# Substitutions in a minibinder against DNA polymerase III subunit chi

The target is DNA polymerase III subunit chi from Alphaproteobacteria.

Target sequence: MTDISFYHLIKRSLEHVLPKLLEKTLEAGGRAVIFASSEERVKEIDDLLWTYNPNSWLPHGTSKDGFTAEQPVWITCENDNANDASYLFLIDGIRLEQINGYKRIFDLFDGHDENAVIDARTRWTFYKEKGVQPTYWQEDENGKWAKAQ

Starting minibinder: SLMEEINKVIEEAAEKGFTRKELEKRLSEIKGLPPLYAQIVIWLVFTIPKGVKAAMAYDKDGRLIIILVDEKGNVYVARNTKELHDILNEIRRQ

Here is the predicted structure of the unmutated complex.
């Protein structure tokens, strides 16, 4: 069963949350793909993953690195699961049209942007209509992810 | 030891030209292999240039490092993803 989680980002930004979720994915033995809105966004995320924590190991690649099928973490704006990933990360408000083939899907959106929140609710409804029951996560007072819906 | 088993697989993969699936199978045979280490090995095998040898090790503080030796015998030590990236780019420019 595909598990879809929406992350309403308020206290921590995408730049803090995404790398941590990817670390947990790799620690669990998963492979990840990130769908970004443009080549510019791919580069921004790639730069982030190279630099966010000097004490970390987070192997990843983009089209500039090659070896697409072999990358444990792949970043793309073509919205194509080219590295055979079971874990999908949606950023930039991207709506996934085909959910088959993923074990976990993460939808990360900026909770300070009212339009982003509205758009996330339309994606939530879309997935529910396809028969998936998404989980909605928001940080509590202690900075822990708590199930909101 | 775990590092001896890992490094044997890295060397074998480079010599025989393993596919990703073959490498994954061999890594699965190592008892107690952390999944993150397996992911790093897969990444290394496919991204290091021909003629460069790689080994996984611990430093004196128990932190994971990657040791690279180029065809000229120069030794490099990477302590994280960024350092490995920078080293690989330097080697590729030669």
């Amino acid at each position: 069963m595909t598990d879809i989680s929406f992350y309403h980002l308020i206290k921590r930004s995408l730049e803090h949350v995404l790398p941590k979720l990817l670390e947990k994915t790799l620690e669990a033995g998963g492979r990840a793909v990130i769908f970004a809105s443009s080549e510019e966004r791919v580069k921004e995320i790639d730069d982030l993953l190279w630099t966010y924590n000097p004490n970390s190991w987070l192997p990843h690649g983009t089209s500039k690195d090659g070896f697409t099928a072999e990358q444990p973490v792949w970043i793309t704006c073509e919205n194509d699961n080219a590295n055979d990933a079971s874990y999908l990360f949606l950023i930039d408000g991207i709506r996934l049209e085909q959910i088959n083939g993923y074990k976990r899907i993460f939808d990360l959106f900026d909770g300070h942007d009212e339009n982003a929140v509205i758009d996330a609710r339309t994606r939530w409804t879309f997935y529910k209509e396809k028969g998936v029951q998404p989980t909605y996560w928001q940080e509590d007072e202690n900075g822990k992810w708590a199930k909101a819906q | 030891s775990l590092m001896e088993e890992i490094n044997k697989v890295i060397e074998e993969a480079a010599e025989k030209g393993f596919t990703r699936k073959e490498l994954e199978k061999r890594l699965s045979e190592i008892k107690g292999l952390p999944p993150l280490y397996a992911q790093i090995v897969i990444w290394l095998v496919f991204t290091i240039p021909k003629g460069v040898k790689a080994a996984m090790a611990y430093d004196k503080d128990g932190r994971l490092i990657i040791i690279l030796v180029d065809e000229k015998g120069n030794v490099y030590v990477a302590r994280n993803t960024k350092e490995l990236h920078d080293i690989l780019n330097e080697i590729r420019r030669q």

All structures and binding changes here come from computer prediction, with nothing measured in the lab.

## Alanine 78 to tyrosine

Would changing alanine 78 to tyrosine be a gain or a loss for binding? A predicted loss, so the starting design remains the reference, the best design so far.

On the binder's third strand, the large ring only grazes the target's Trp57, as alanine does. Elsewhere, binder Arg79 gains a backbone hydrogen bond to Trp57, while binder Gln39 loses its bond to the backbone of target Gly29. The added bulk may shift the fit without adding useful packing.

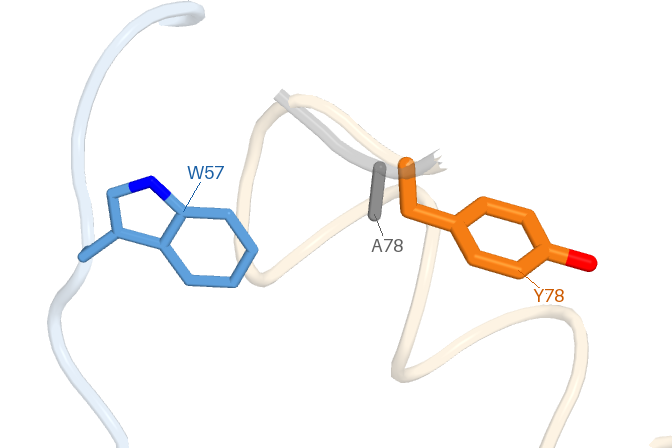
Alanine 78 to tyrosine, with the old side chain in gray, the new one in orange and target Trp57 in blue. Here and below, any dashes link polar atoms that lie close in one sampled model; some don't hold up in repeat predictions, and the text doesn't count them.

## Arginine 20 to alanine

Does changing arginine 20 to alanine strengthen binding? No, predicted binding stays about the same, and arginine is kept.

From the binder's second helix, Arg20 forms a salt bridge with target Asp84, hydrogen-bonds to the backbone of Ala69 and lies against Arg31 and Glu70. Alanine retains only the Glu70 contact. Removing a positive charge beside the target's Arg31 may offset the lost attractions.

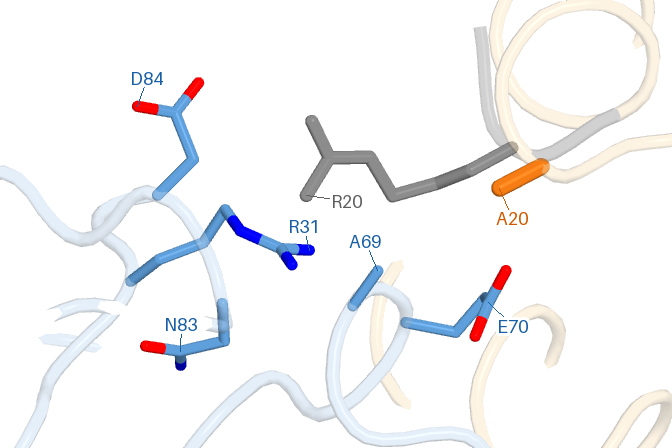
Arginine 20 to alanine, with target Arg31, Ala69, Glu70 and Asp84.

## Isoleucine 66 to valine

In which direction does isoleucine 66 to valine push binding? Nowhere; the prediction stays put, and so does the reference.

Both side chains reach from the binder's second strand to the target's Trp57. Valine is one carbon smaller but still branched and hydrophobic, which appears sufficient here.

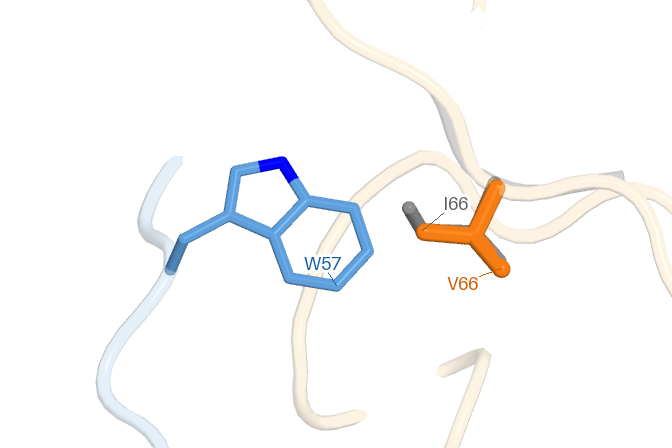
Isoleucine 66 to valine, with target Trp57.

## Leucine 64 to threonine

Is the binder worse than the reference after leucine 64 to threonine? No, it is predicted to bind about the same. Leucine stays.

This second-strand position loses its packing against target Trp57 but keeps its backbone hydrogen bond to that residue. Binder Lys82 gains a backbone bond with target Trp50, while binder Trp43 loses its hydrogen bond to target Gln71. The backbone at position 64 may matter more than the side chain.

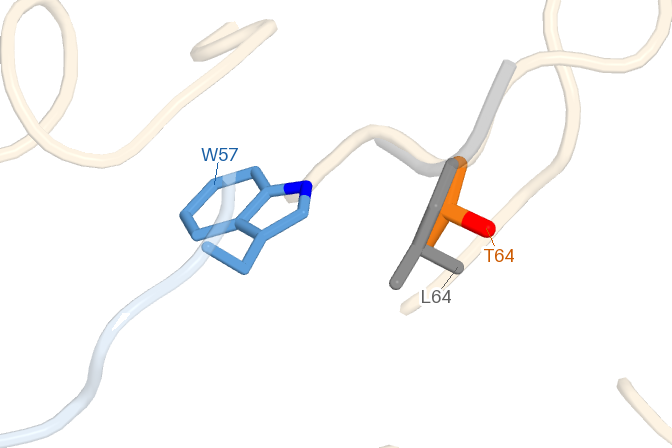
Leucine 64 to threonine, with target Trp57.

## Leucine 36 to isoleucine

Would leucine 36 to isoleucine be a gain or a loss? Neither one, by prediction, so it is not adopted.

Either isomer on the binder's third helix rests against target Leu26. The mutant gains a backbone bond from binder Lys82 to target Trp50, but binder Pro35 loses touch with target Glu27, and binder Trp43 loses its bond to target Gln71. Rearranging the same atoms reaches no new partner.

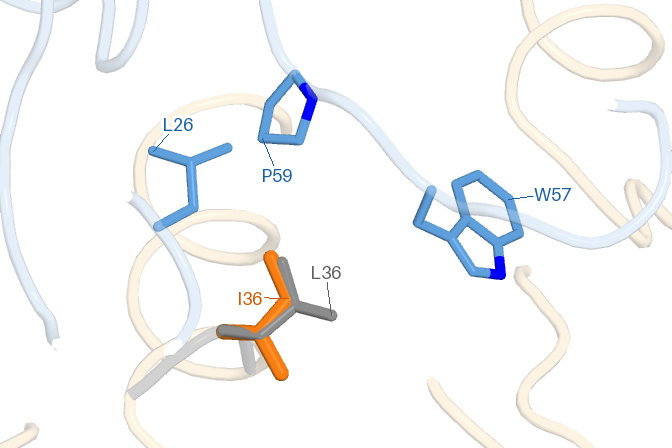
Leucine 36 to isoleucine, with target Leu26, Trp57 and Pro59.

## Isoleucine 65 to lysine

Does isoleucine 65 to lysine strengthen binding? No, modelled binding is about level, and the reference stands.

Both residues on the binder's second strand merely brush target Trp57. So little involvement probably explains why a charge is tolerated in place of a hydrophobic group.

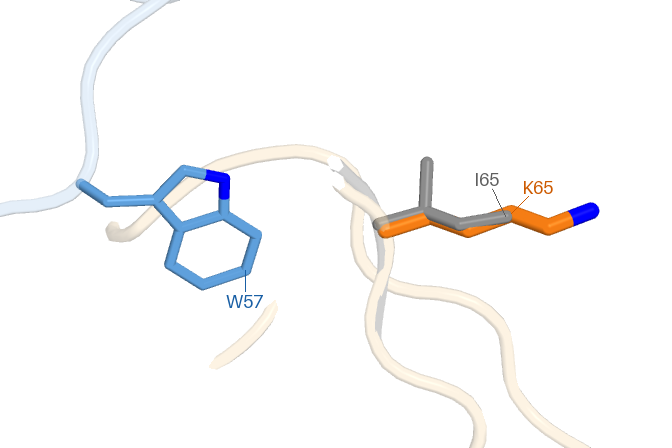
Isoleucine 65 to lysine, with target Trp57.

## Histidine 85 to lysine

Which way does histidine 85 to lysine push binding? Neither way in the prediction, so histidine remains.

On the binder's fourth helix, each lies against target Trp50. Lysine's long hydrocarbon stem can plausibly cover the tryptophan much as the histidine ring does.

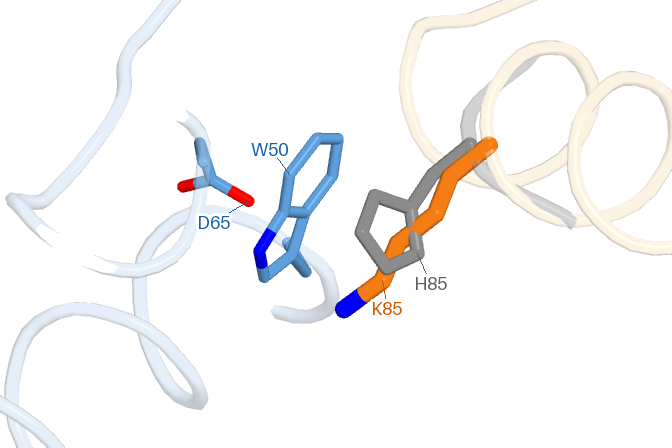
Histidine 85 to lysine, with target Trp50 and Asp65.

## Lysine 21 to proline

Does lysine 21 to proline leave a worse binder than the reference? No, expected binding is much the same. Lysine is retained.

Lys21, in the binder's second helix, has only a glancing contact with target Asp84, and proline makes no consistent contact. Proline often disrupts helices, but this peripheral position seems to accommodate it.

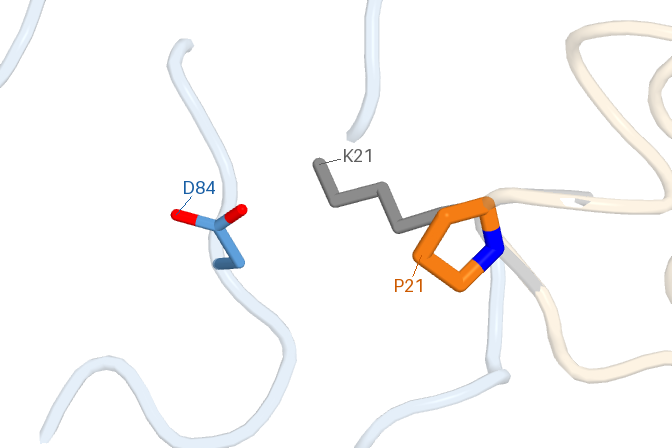
Lysine 21 to proline, with target Asp84.

## Arginine 20 to glutamine

Would arginine 20 to glutamine be a gain or a loss? A computed loss, and the mutant is set aside.

Glutamine stays against target Glu70 but gives up the Asp84 salt bridge, the Ala69 backbone bond and the Arg31 contact. Binder Pro35 newly meets target Gly29. Alanine sheds the same interactions without a predicted penalty, so those losses alone do not explain this result.

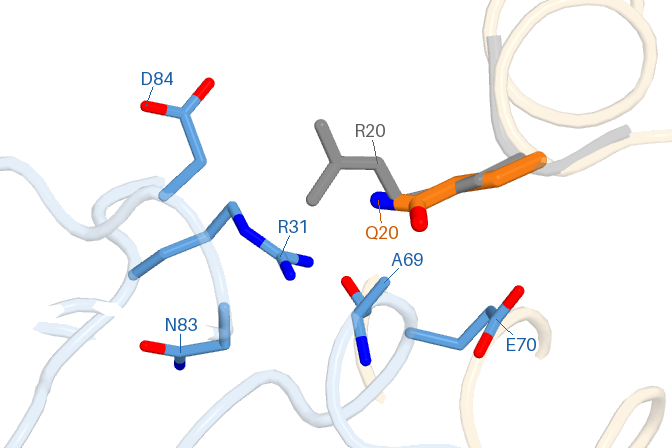
Arginine 20 to glutamine, with target Arg31, Ala69, Glu70 and Asp84.

## Threonine 81 to valine

Does threonine 81 to valine strengthen binding? Yes, it strengthens predicted binding, and this mutant becomes the reference.

In the binder's fourth helix, threonine touches target Trp50 and Leu58 and hydrogen-bonds to the backbones of Ser56 and Leu58. Valine replaces the hydroxyl with a methyl, giving up those side-chain bonds and nestling against Trp50, Ser56 and Trp57. The backbone-to-backbone bond with Ser56 survives. A site flanked by tryptophans seems to prefer a nonpolar group, perhaps because the hydroxyl's bonds do not repay the cost of leaving water.

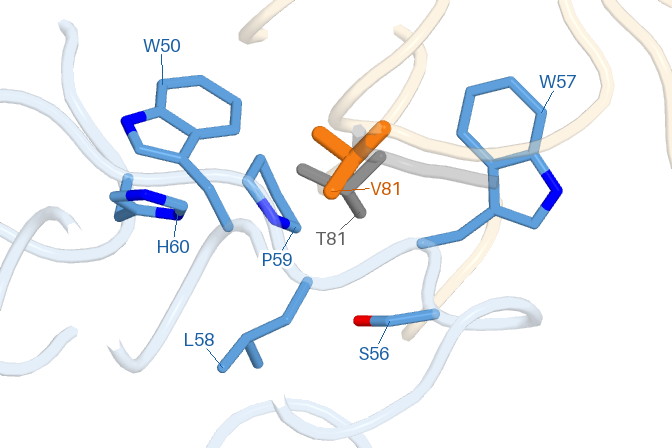
Threonine 81 to valine, with target Trp50, Ser56, Trp57 and Leu58.

## Leucine 64 to isoleucine

In which direction does leucine 64 to isoleucine move binding? It is predicted to stay level with the Val81 reference, which is kept.

Isoleucine preserves both the packing and the backbone hydrogen bond with target Trp57. Together with the threonine mutant, this suggests that side-chain shape is not critical here.

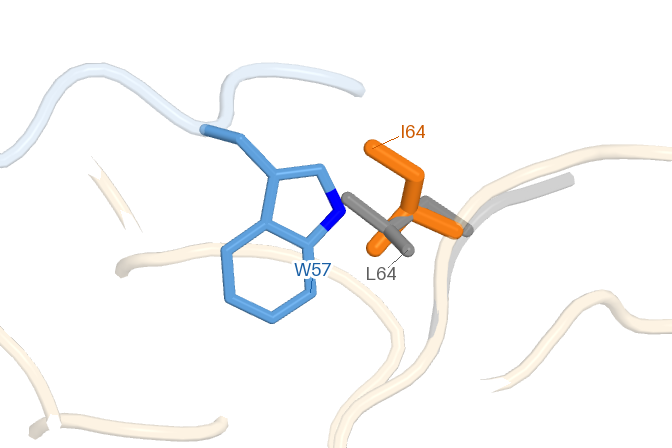
Leucine 64 to isoleucine, with target Trp57.

## Histidine 85 to tyrosine

Is the binder worse after histidine 85 to tyrosine? No, its computed binding is about the same, and the substitution is not carried forward.

In the current reference, histidine touches target Trp50 and hydrogen-bonds to Asp65. Tyrosine keeps Trp50, reaches Pro59 and His60, and bonds instead to Gln71 and the His60 backbone. Binder Thr47 and Val81 also pick up target Phe67 and Pro59, respectively. Meanwhile, binder Arg20 switches its salt bridge from target Asp84 to Glu70 and loses its packing against Arg31 and Glu70. These changes may cancel, so a residue with more contacts need not help.

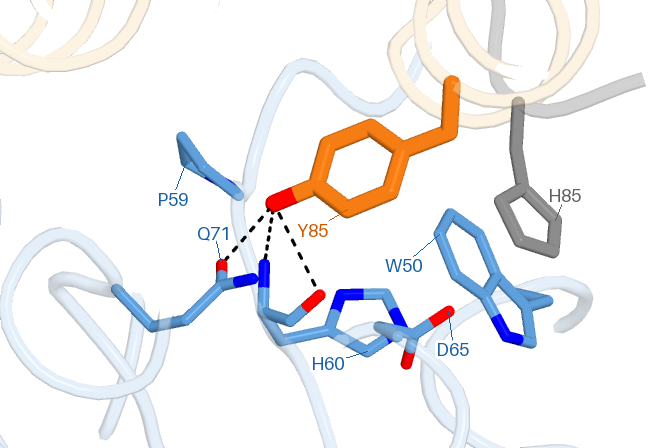
Histidine 85 to tyrosine, with target Trp50, Pro59, His60, Asp65 and Gln71.

## Glutamine 39 to histidine

Would glutamine 39 to histidine be a gain or a loss? A predicted gain, so His39 joins Val81 in the reference.

From the binder's third helix, both residues contact target Leu26 and Pro72 and hydrogen-bond to the backbone of Gly30. The unchanged contacts do not explain the gain. Possibly the flat, less flexible ring fits more snugly while still donating the hydrogen bond.

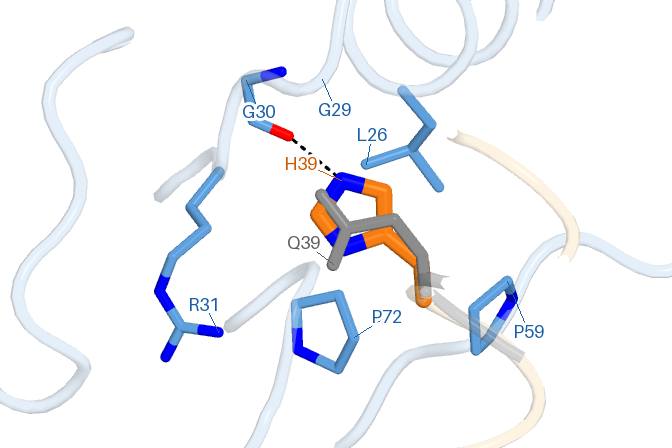
Glutamine 39 to histidine, with target Leu26, Gly30 and Pro72.

## Lysine 82 to tyrosine

Does lysine 82 to tyrosine strengthen binding? No, modelled binding gets weaker, and lysine stays.

Lys82, on the binder's fourth helix, leans against target Thr51. Tyrosine keeps that contact and adds Trp50, so lost packing is not the evident cause. Lysine's charge or flexibility may suit this spot better than a rigid ring.

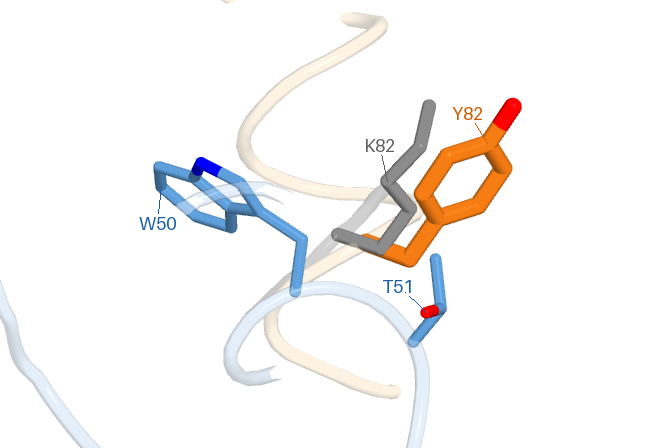
Lysine 82 to tyrosine, with target Trp50 and Thr51.

## Lysine 82 to valine

Which way does lysine 82 to valine push binding? Downward in the prediction, leaving the reference unchanged.

The short valine loses target Thr51 and only skims Trp50 and Pro54. With both a large and a small uncharged replacement faring worse, a long, flexible, charged side chain appears preferable.

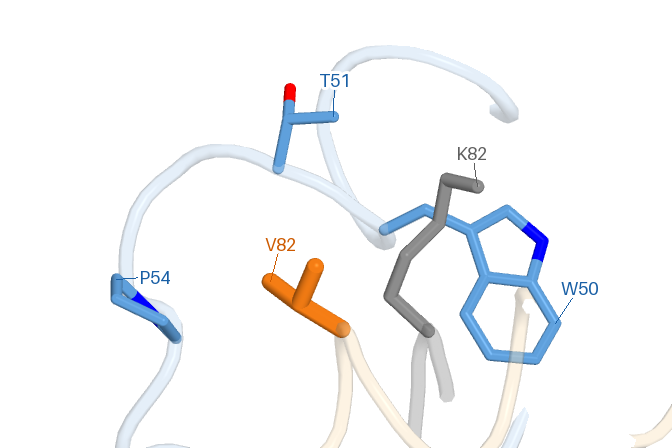
Lysine 82 to valine, with target Trp50, Thr51 and Pro54.

## Leucine 36 to phenylalanine

Is the binder worse than the reference after leucine 36 to phenylalanine? No, it is predicted to bind better, and the substitution is kept.

Leucine contacts only target Leu26, whereas phenylalanine also reaches Glu27, Trp57 and Leu58. Binder Ile40 loses its contact with target Pro59. The ring probably helps by spanning the space between the target's helix and its Trp57 loop, which neither leucine nor isoleucine does.

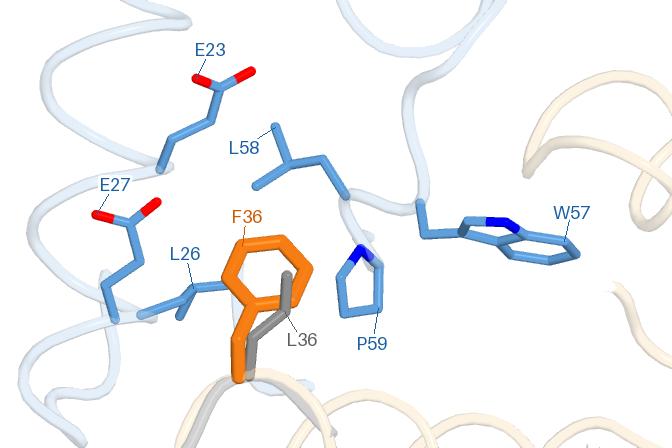
Leucine 36 to phenylalanine, with target Leu26, Glu27, Trp57 and Leu58.

## Valine 81, histidine 39 and phenylalanine 36 together

The best design combines threonine 81 to valine, glutamine 39 to histidine and leucine 36 to phenylalanine. It is predicted to bind far better than the start, with a confidently modelled interface.

Final sequence: SLMEEINKVIEEAAEKGFTRKELEKRLSEIKGLPPFYAHIVIWLVFTIPKGVKAAMAYDKDGRLIIILVDEKGNVYVARNVKELHDILNEIRRQ

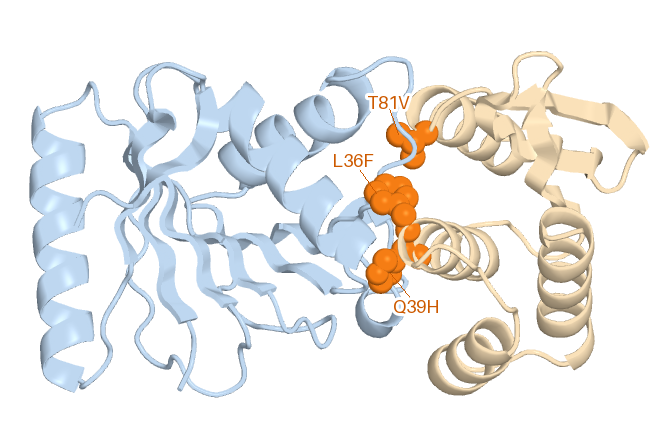
The final complex, with the target in pale blue, the binder in pale orange and the substituted side chains as orange spheres.

What does this target want from a binder? The predictions favor hydrophobic coverage of its Leu26, Trp50, Trp57, Pro59 and Pro72. On the binder, that means an aromatic ring at 36, a ring that can hydrogen-bond at 39 and a small nonpolar side chain at 81. Binder Ile40, Leu64, Ile66 and Leu84 surround target Trp57, while binder Trp43 covers target Trp50, Pro59 and Pro72, and binder Phe46 meets target Phe67 and Glu70. Of these, only 64 and 66 are varied, and both tolerate modest changes. Hydrogen bonds from the binder's Asn80 and its backbone at 64 and 81 hold the Trp57 loop.

The predictions also favor keeping lysine at binder position 82 over tyrosine or valine, and avoiding tyrosine at 78 and glutamine at 20. Positions 21, 65 and 85 accept the substitutions tried without benefit. Added bulk is favored at 36, where it bridges neighboring parts of the target, but extra contacts alone are an unreliable guide to predicted binding.